The target was the putative Se/S carrier protein-like domain-containing protein from Clostridium.

Target sequence: MNIEIFNLITFNSTHSTIRAEKELLSMGIKVKVIPVPTEITSSCGLSIKISLDDLRKARKILLKEKIQVSGYYYIKKTGLIKEIRAIHE

Starting minibinder sequence: DELEKEIREDYKKLIKEMGEFLKEKKEKGFDVSEDEEILKRASKLPIDKKFIEAYRKIKKDVDFEEALTKEQAFKLKKIILIKILEAQ

Backbone model:
Amino acid sequence: MNIEIFNLITFNSTHSTIRAEKELLSMGIKVKVIPVPTEITSSCGLSIKISLDDLRKARKILLKEKIQVSGYYYIKKTGLIKEIRAIHE
Amino acid sequence: DELEKEIREDYKKLIKEMGEFLKEKKEKGFDVSEDEEILKRASKLPIDKKFIEAYRKIKKDVDFEEALTKEQAFKLKKIILIKILEAQ
Repeated sequence: MNIEIFNLITFNSTHSTIRAEKELLSMGIKVKVIPVPTEITSSCGLSIKISLDDLRKARKILLKEKIQVSGYYYIKKTGLIKEIRAIHE
Repeated sequence: DELEKEIREDYKKLIKEMGEFLKEKKEKGFDVSEDEEILKRASKLPIDKKFIEAYRKIKKDVDFEEALTKEQAFKLKKIILIKILEAQ
């Protein structure tokens, strides 16, 4: 049984997603661009996949760079089951 | 070399697939003019060594395994084109 746990950052525009990815990569944070899961409403349909350990640093970077984030999520995939939880401030 | 040939074929396939998807959306009455312009600009880029190096890096940052539909795959292909255009 495969278990994958990661955080997801969603954005209001494709431009914001690209800008966010660029800033995070420049700071040495590993990220990937994925489509937003269908369970989450998003205006641009794109999101950034990031490890749990990197989220706090990423959040600070995005705030400092004034990049608008639509939401933060916790994703746990266990085989066919997907658990999605919104992360609130 | 063989790696560069593989990348050229991959990019040409990506462009073709995006064109086919946009044709389908246009036939269904969607406004695809912005997406067609992006595709047009990207298709004119010279595929030189700088392009190939940039394309390799950009492809590593995108995860197609999470794309379950043609629309989701299109969005990932579109961001690849936007990023390669910005790298110019």

All structures and binding outcomes described here were predicted by computation, and none was measured.

Round 1 made the replacement E66R in a loop of the binder, which was predicted to diminish binding greatly. E66 had rested against the target's I34 and formed a salt bridge with its K77, while lying close to the like charge of its E4. Arginine might have suited E4, but it would also have set a positive charge against K77. The variant could not be placed reliably on the target, so loss of the salt bridge was only a plausible cause.

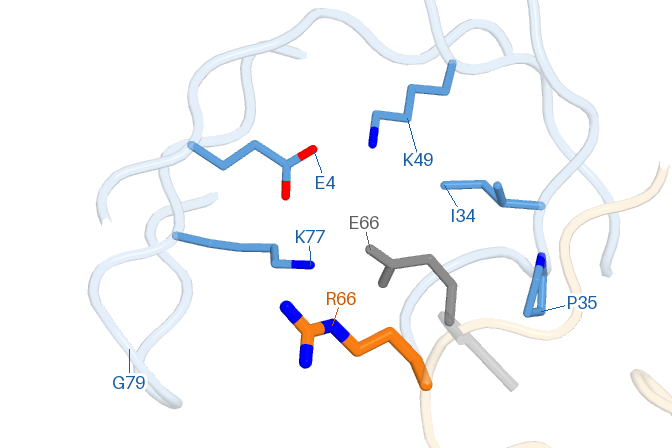
E66R near target residues E4, I34, K49 and K77, with the old side chain in gray, the new one in orange and the target's residues in blue. These views use one predicted model apiece and draw its polar contacts as dashes; some don't hold up in repeat predictions, and the text doesn't count them.

Round 2 combined D61M and K83M, giving a poorer predicted binder. In helix 3, D61 had shared a backbone hydrogen bond with the target's V33 and sat near the negative charge of its E21. In helix 4, K83 had formed a salt bridge with that same glutamate. The methionines thus removed a possible repulsion and an attraction together. With no trustworthy model of the complex, neither replacement could be blamed alone.

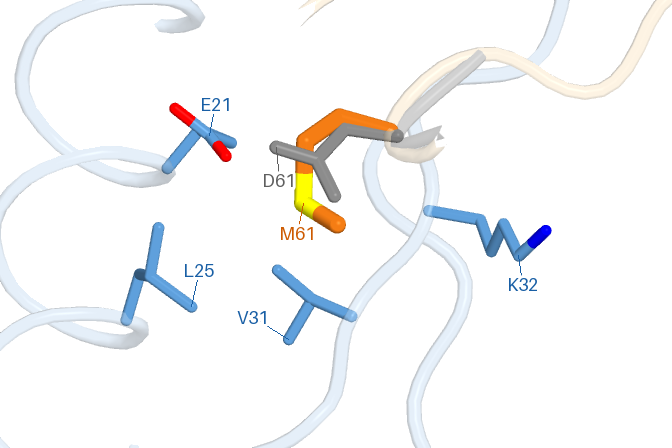
D61M beside target residues E21, L25, V31 and K32.

In round 3, K75I made the design less likely to bind, by the model. K75, in helix 4, had lain against the target's G45 and L46. Lysine can pack through the long, flexible hydrocarbon part of its side chain, and a shorter, branched isoleucine may have lacked that reach. Its own contacts remained uncertain.

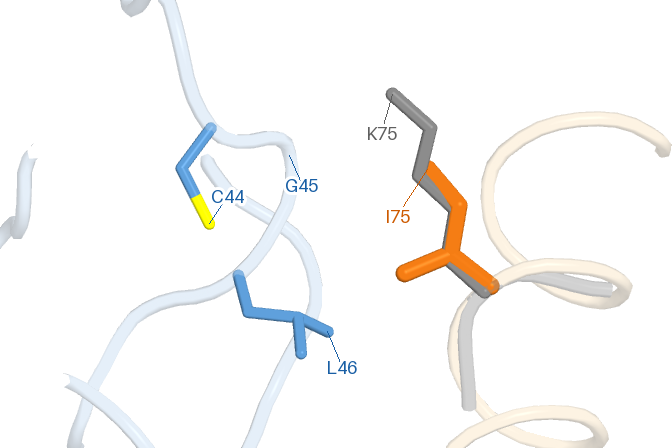
K75I with target residues C44, G45 and L46.

Round 4 tried D63N, which was predicted to diminish binding. From its loop, the binder's D63 had touched the target's K32 and I34, hydrogen-bonded backbone to backbone with V33, and formed a salt bridge with K49. Asparagine is nearly the same shape as aspartate but is neutral. That suggested the charge mattered in this design, although no dependable structure was available to confirm it.

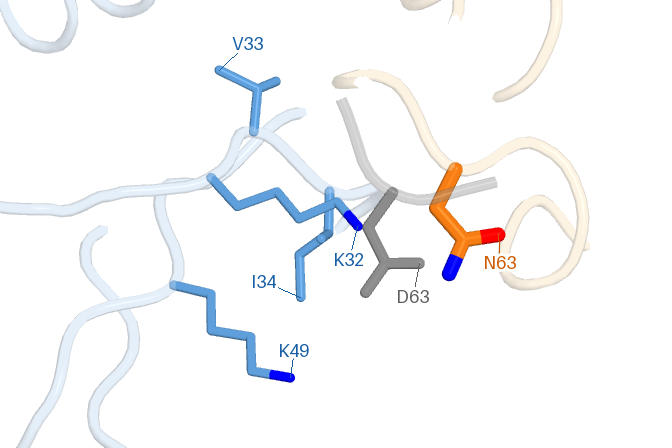
D63N among target residues K32, V33, I34 and K49.

I79D, in round 5, produced a far poorer predicted binder. I79 had projected from helix 4 into a hydrophobic patch formed by the target's I18, V33 and L46. The model settled on no convincing arrangement for the variant. Aspartate probably gave up that packing and added the cost of stripping water from a charged group.

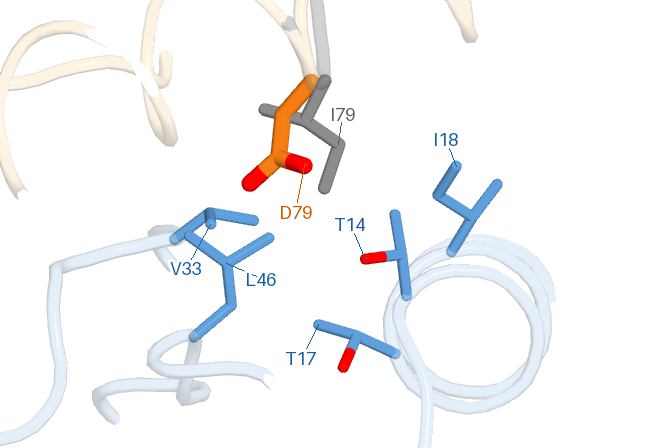
I79D laid onto the earlier design's pose, with target residues T14, T17, I18, V33 and L46.

Round 6 introduced L76M, and by the model the design became less likely to bind. L76, also in helix 4, had nestled against the target's strand at V33, I34 and P35. Methionine is similarly hydrophobic but unbranched and more flexible, so it may have fitted this surface less snugly. How the variant would sit was unresolved.

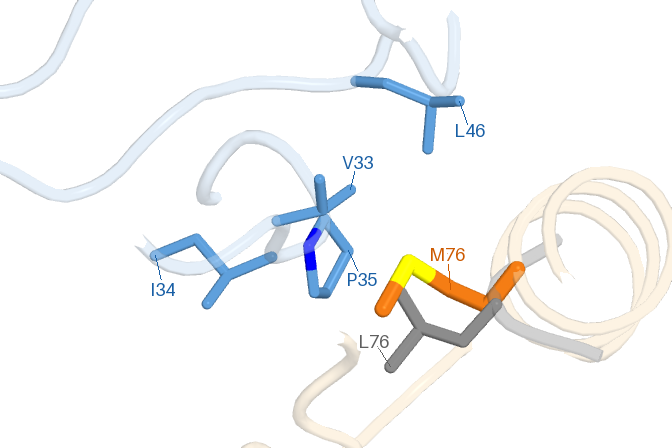
L76M against target residues V33, I34, P35 and L46.

In round 7, I82V left predicted binding about the same. Valine kept the contact that isoleucine had made from helix 4 with the target's I18, and the binder's I79 picked up a contact with the target's T14. The extra carbon of isoleucine appeared dispensable. The starting design remained the running best.

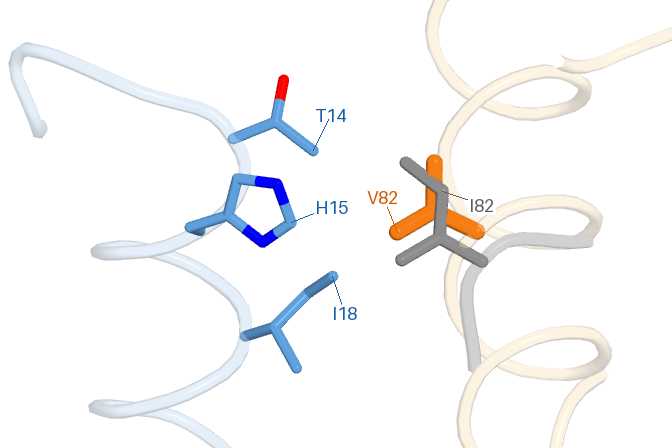
I82V near target residues T14, H15 and I18.

Round 8 returned to the loop with E66D, a poorer predicted binder. Aspartate preserved the negative charge on a shorter side chain, which may have fallen short of the target's K77 and I34, the partners of E66. The variant's placement was too uncertain to check this. Taken with E66R, the result suggested that both charge and length counted here.

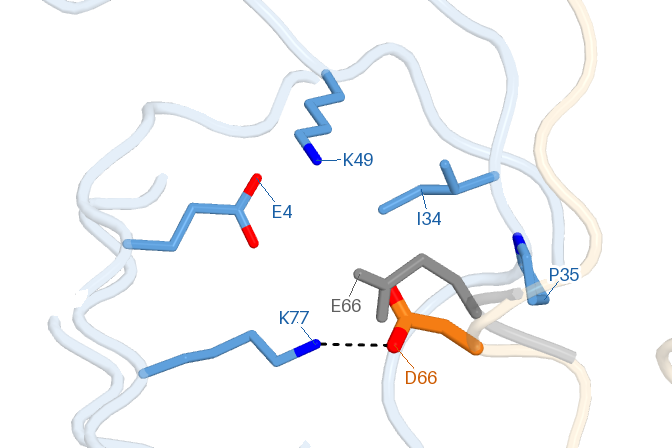
E66D with target residues E4, I34, K49 and K77.

K60Y, in round 9, made no appreciable difference to predicted binding and was not kept. This helix 3 position hydrogen-bonded to the target's K32 through the backbone, both before and after the replacement. A backbone interaction can survive a very different side chain, which probably explained the tolerance.

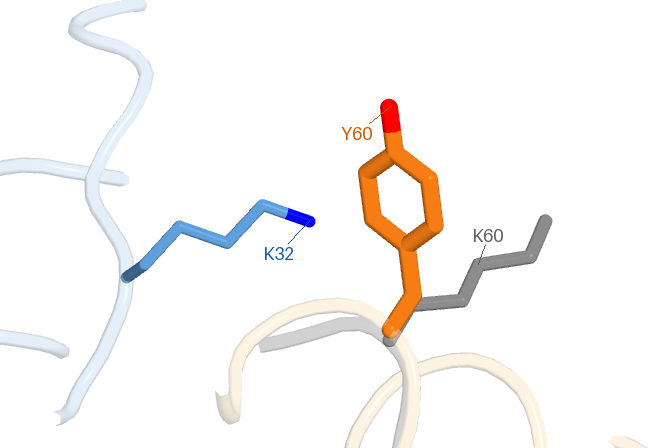
K60Y beside the target's K32.

Round 10 tested L76I, which was predicted to diminish binding. Isoleucine has the same atoms as leucine but branches closer to the backbone and is less favorable in a helix. No reliable complex showed what became of leucine's contacts with the target's V33, I34 and P35. Since methionine had also fared worse, the site seemed to need leucine's shape as well as its hydrophobicity.

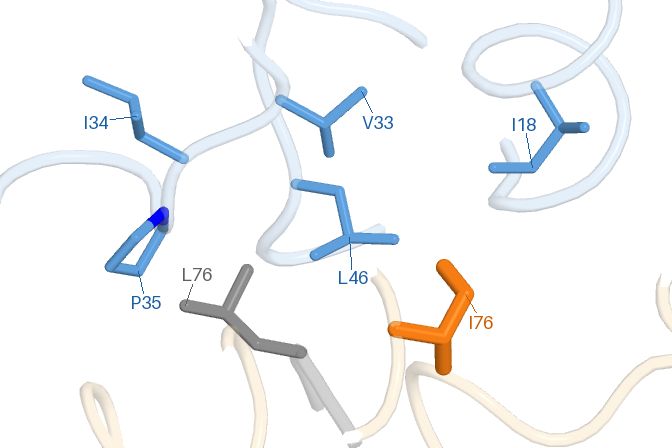
L76I among target residues I18, V33, I34, P35 and L46.

Round 11 tested I79Y, which was predicted to boost binding greatly. Tyrosine retained isoleucine's contacts with the target's I18, V33 and L46, extended to T14, T17 and E21, and hydrogen-bonded to E21. Nearby, the binder's Q72 and K75 both gained contact with the target's C44, while K75 left G45.

The ring apparently covered the hydrophobic patch while its hydroxyl met the charged residue at the edge. Aspartate at this position had offered neither a broad nonpolar face nor a hydrogen-bond donor. The I79Y variant became the running best.

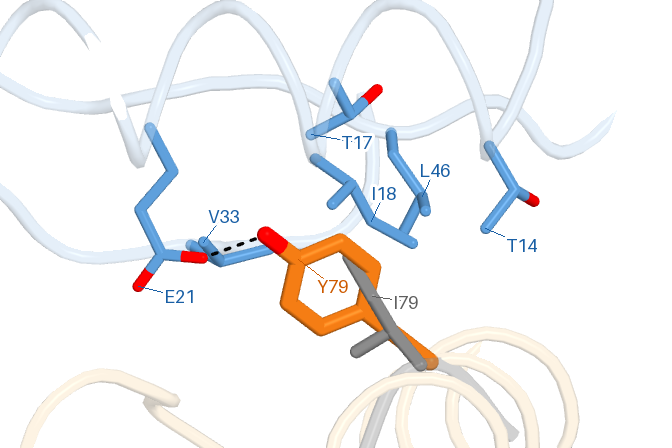
I79Y with target residues T14, T17, I18, E21, V33 and L46.

Round 12 added Q72D to that design and made it less likely to bind, by the model. Q72, in helix 4, had touched the target's P35 and C44 and hydrogen-bonded to the backbone of V36. Aspartate kept only the P35 contact, and the binder's K75 shifted from the target's C44 back to G45. A shorter, charged side chain without an amide donor was probably a poor match for this stretch of backbone.

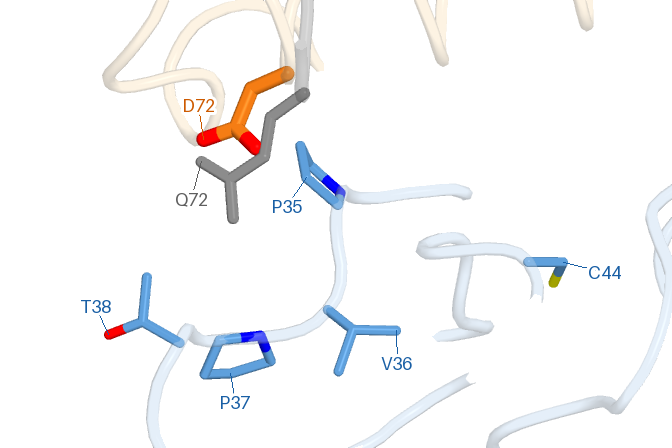
Q72D near target residues P35, V36, T38 and C44.

In round 13, D63G gave a far poorer predicted binder than the running best. Glycine preserved the backbone hydrogen bond with the target's V33 but lost aspartate's packing against I34. The effect spread: the binder's E66 moved away from the target's I34 and E4, and its L76 lost contact with V33. Glycine allows unusual backbone freedom, so it may have loosened the loop and the packing around it.

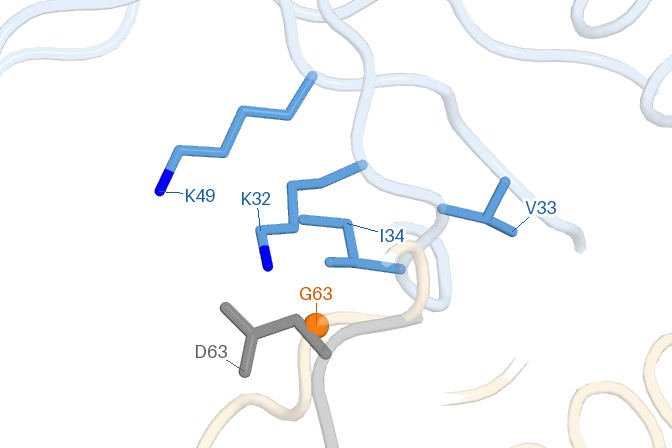
D63G beside target residues K32, V33, I34 and K49.

With F74M in round 14, predicted binding was essentially unchanged, and the running best stood. Neither side chain made a lasting contact with the target from this helix 4 position. Elsewhere, the binder's E66 gained a salt bridge with the target's K49, while Q72 and K75 lost the target's C44 and I82 lost its I18. These shifts either offset one another or mattered little.

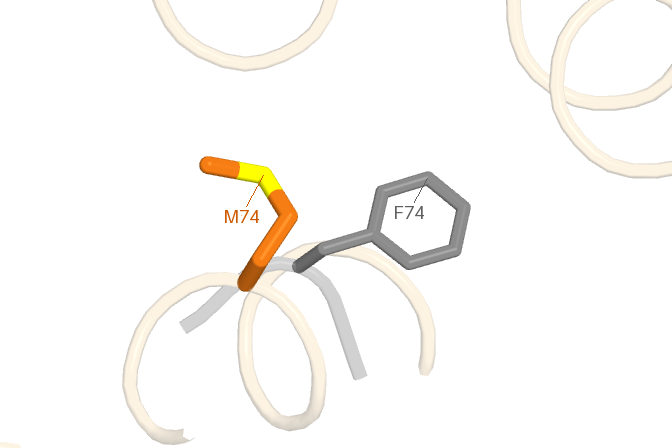
F74M, with no target residue close enough to be drawn.

Round 15 paired D63G with Y79H, and together they were predicted to boost binding. G63 again kept the backbone bond to the target's V33 and lost I34. Histidine, smaller than tyrosine, no longer packed against the target's T14, T17 or E21, but it held I18, V33 and L46 and still hydrogen-bonded to E21. The binder's L76 gained contact with the target's L46, whereas Q72 lost its bond to V36, and both Q72 and K75 lost C44.

This variant differed from that of round 13 only at position 79, so histidine was much preferred to tyrosine when G63 was present. Perhaps the smaller ring let the helix settle in a way that suited the altered loop, though the contacts did not clearly explain the gain. Histidine was never tried alongside D63, leaving open whether glycine helped at all. Both replacements were carried into the new running best.

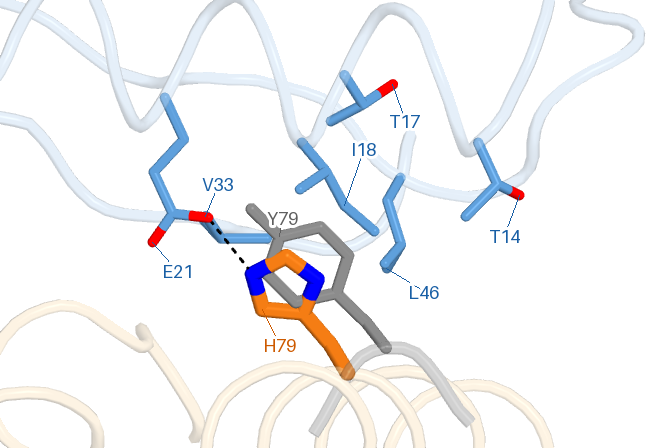
Y79H with target residues T14, T17, I18, E21, V33 and L46.

E86Q, in round 16, left the design about as likely to bind, by the model, and was not retained. Glutamate and glutamine alike only grazed the target's I18 from the far end of helix 4. With no charged partner in contact, removing the charge presumably had little to act on.

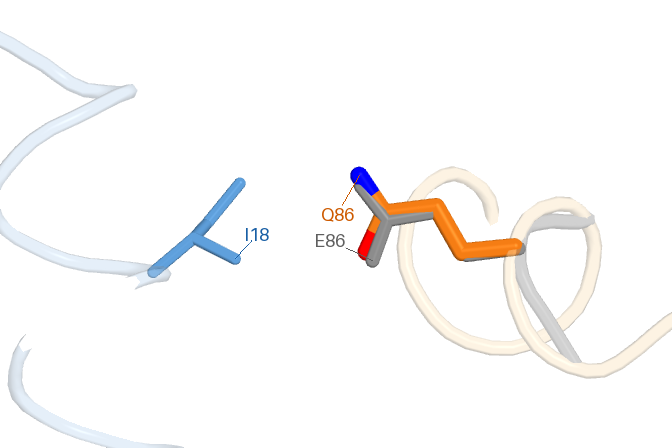
E86Q near the target's I18.

Round 17 made the replacement D61N, yielding a better predicted binder that became the running best. Asparagine kept the backbone hydrogen bond with the target's V33 and added packing against its L25. A neutral amide may sit more easily than a carboxylate beside leucine. It would also avoid repelling the target's E21, although that close approach, seen in the starting design, was already absent before this round.

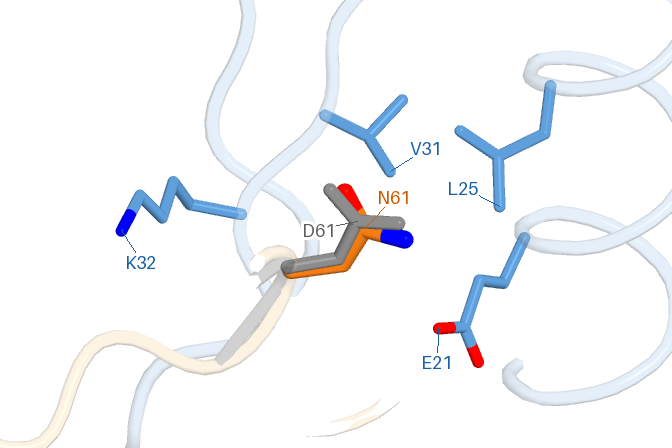
D61N beside target residues E21, L25, V31 and K32.

The design from round 17 was the best overall. It differed from the start by D61N, D63G and I79H, and it was a far better predicted binder, with a confidently modelled interface.

Final sequence: DELEKEIREDYKKLIKEMGEFLKEKKEKGFDVSEDEEILKRASKLPIDKKFIEAYRKIKKNVGFEEALTKEQAFKLKKHILIKILEAQ

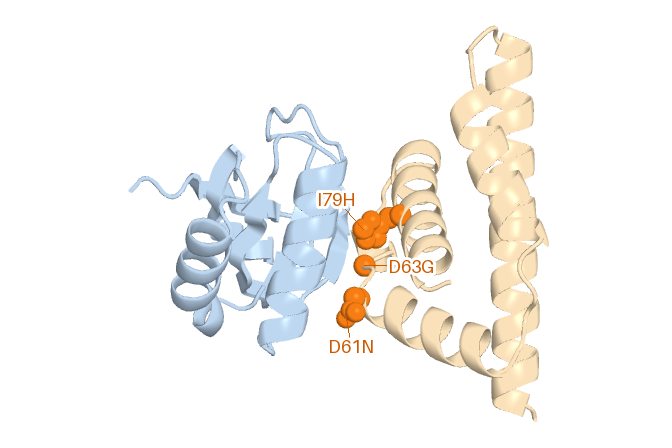
The whole final complex, with the target in pale blue, the binder in pale orange and the side chains that differ from the start as orange spheres.

The predictions favored a binder that paired its backbone with the target's V33, through positions 61 and 63, and laid helix 4 across the neighboring hydrophobic surface. Binder position 79 did best with an aromatic ring able to pack against the target's V33 and L46 while hydrogen-bonding to E21, as tyrosine and histidine did. Along the same helix, the model preferred leucine at 76 against the target's V33 to P35, lysine at 75 against L46, and glutamine at 72 against P35. It also favored neutral asparagine at 61 beside the target's L25, and glutamate at 66 within reach of its K49 and K77. The binder's K83 supplied a salt bridge to E21, though its value was never tested alone.

Binder positions 60, 74, 82 and 86 tolerated the replacements tried. The predictions argued against aspartate at 72 or 79, a shortened or positive side chain at 66, isoleucine at 75, even conservative swaps at 76, and methionines at 61 and 83 together. Position 63 depended on its surroundings: giving up aspartate was unfavorable as a single change, and glycine was favored only in the company of H79.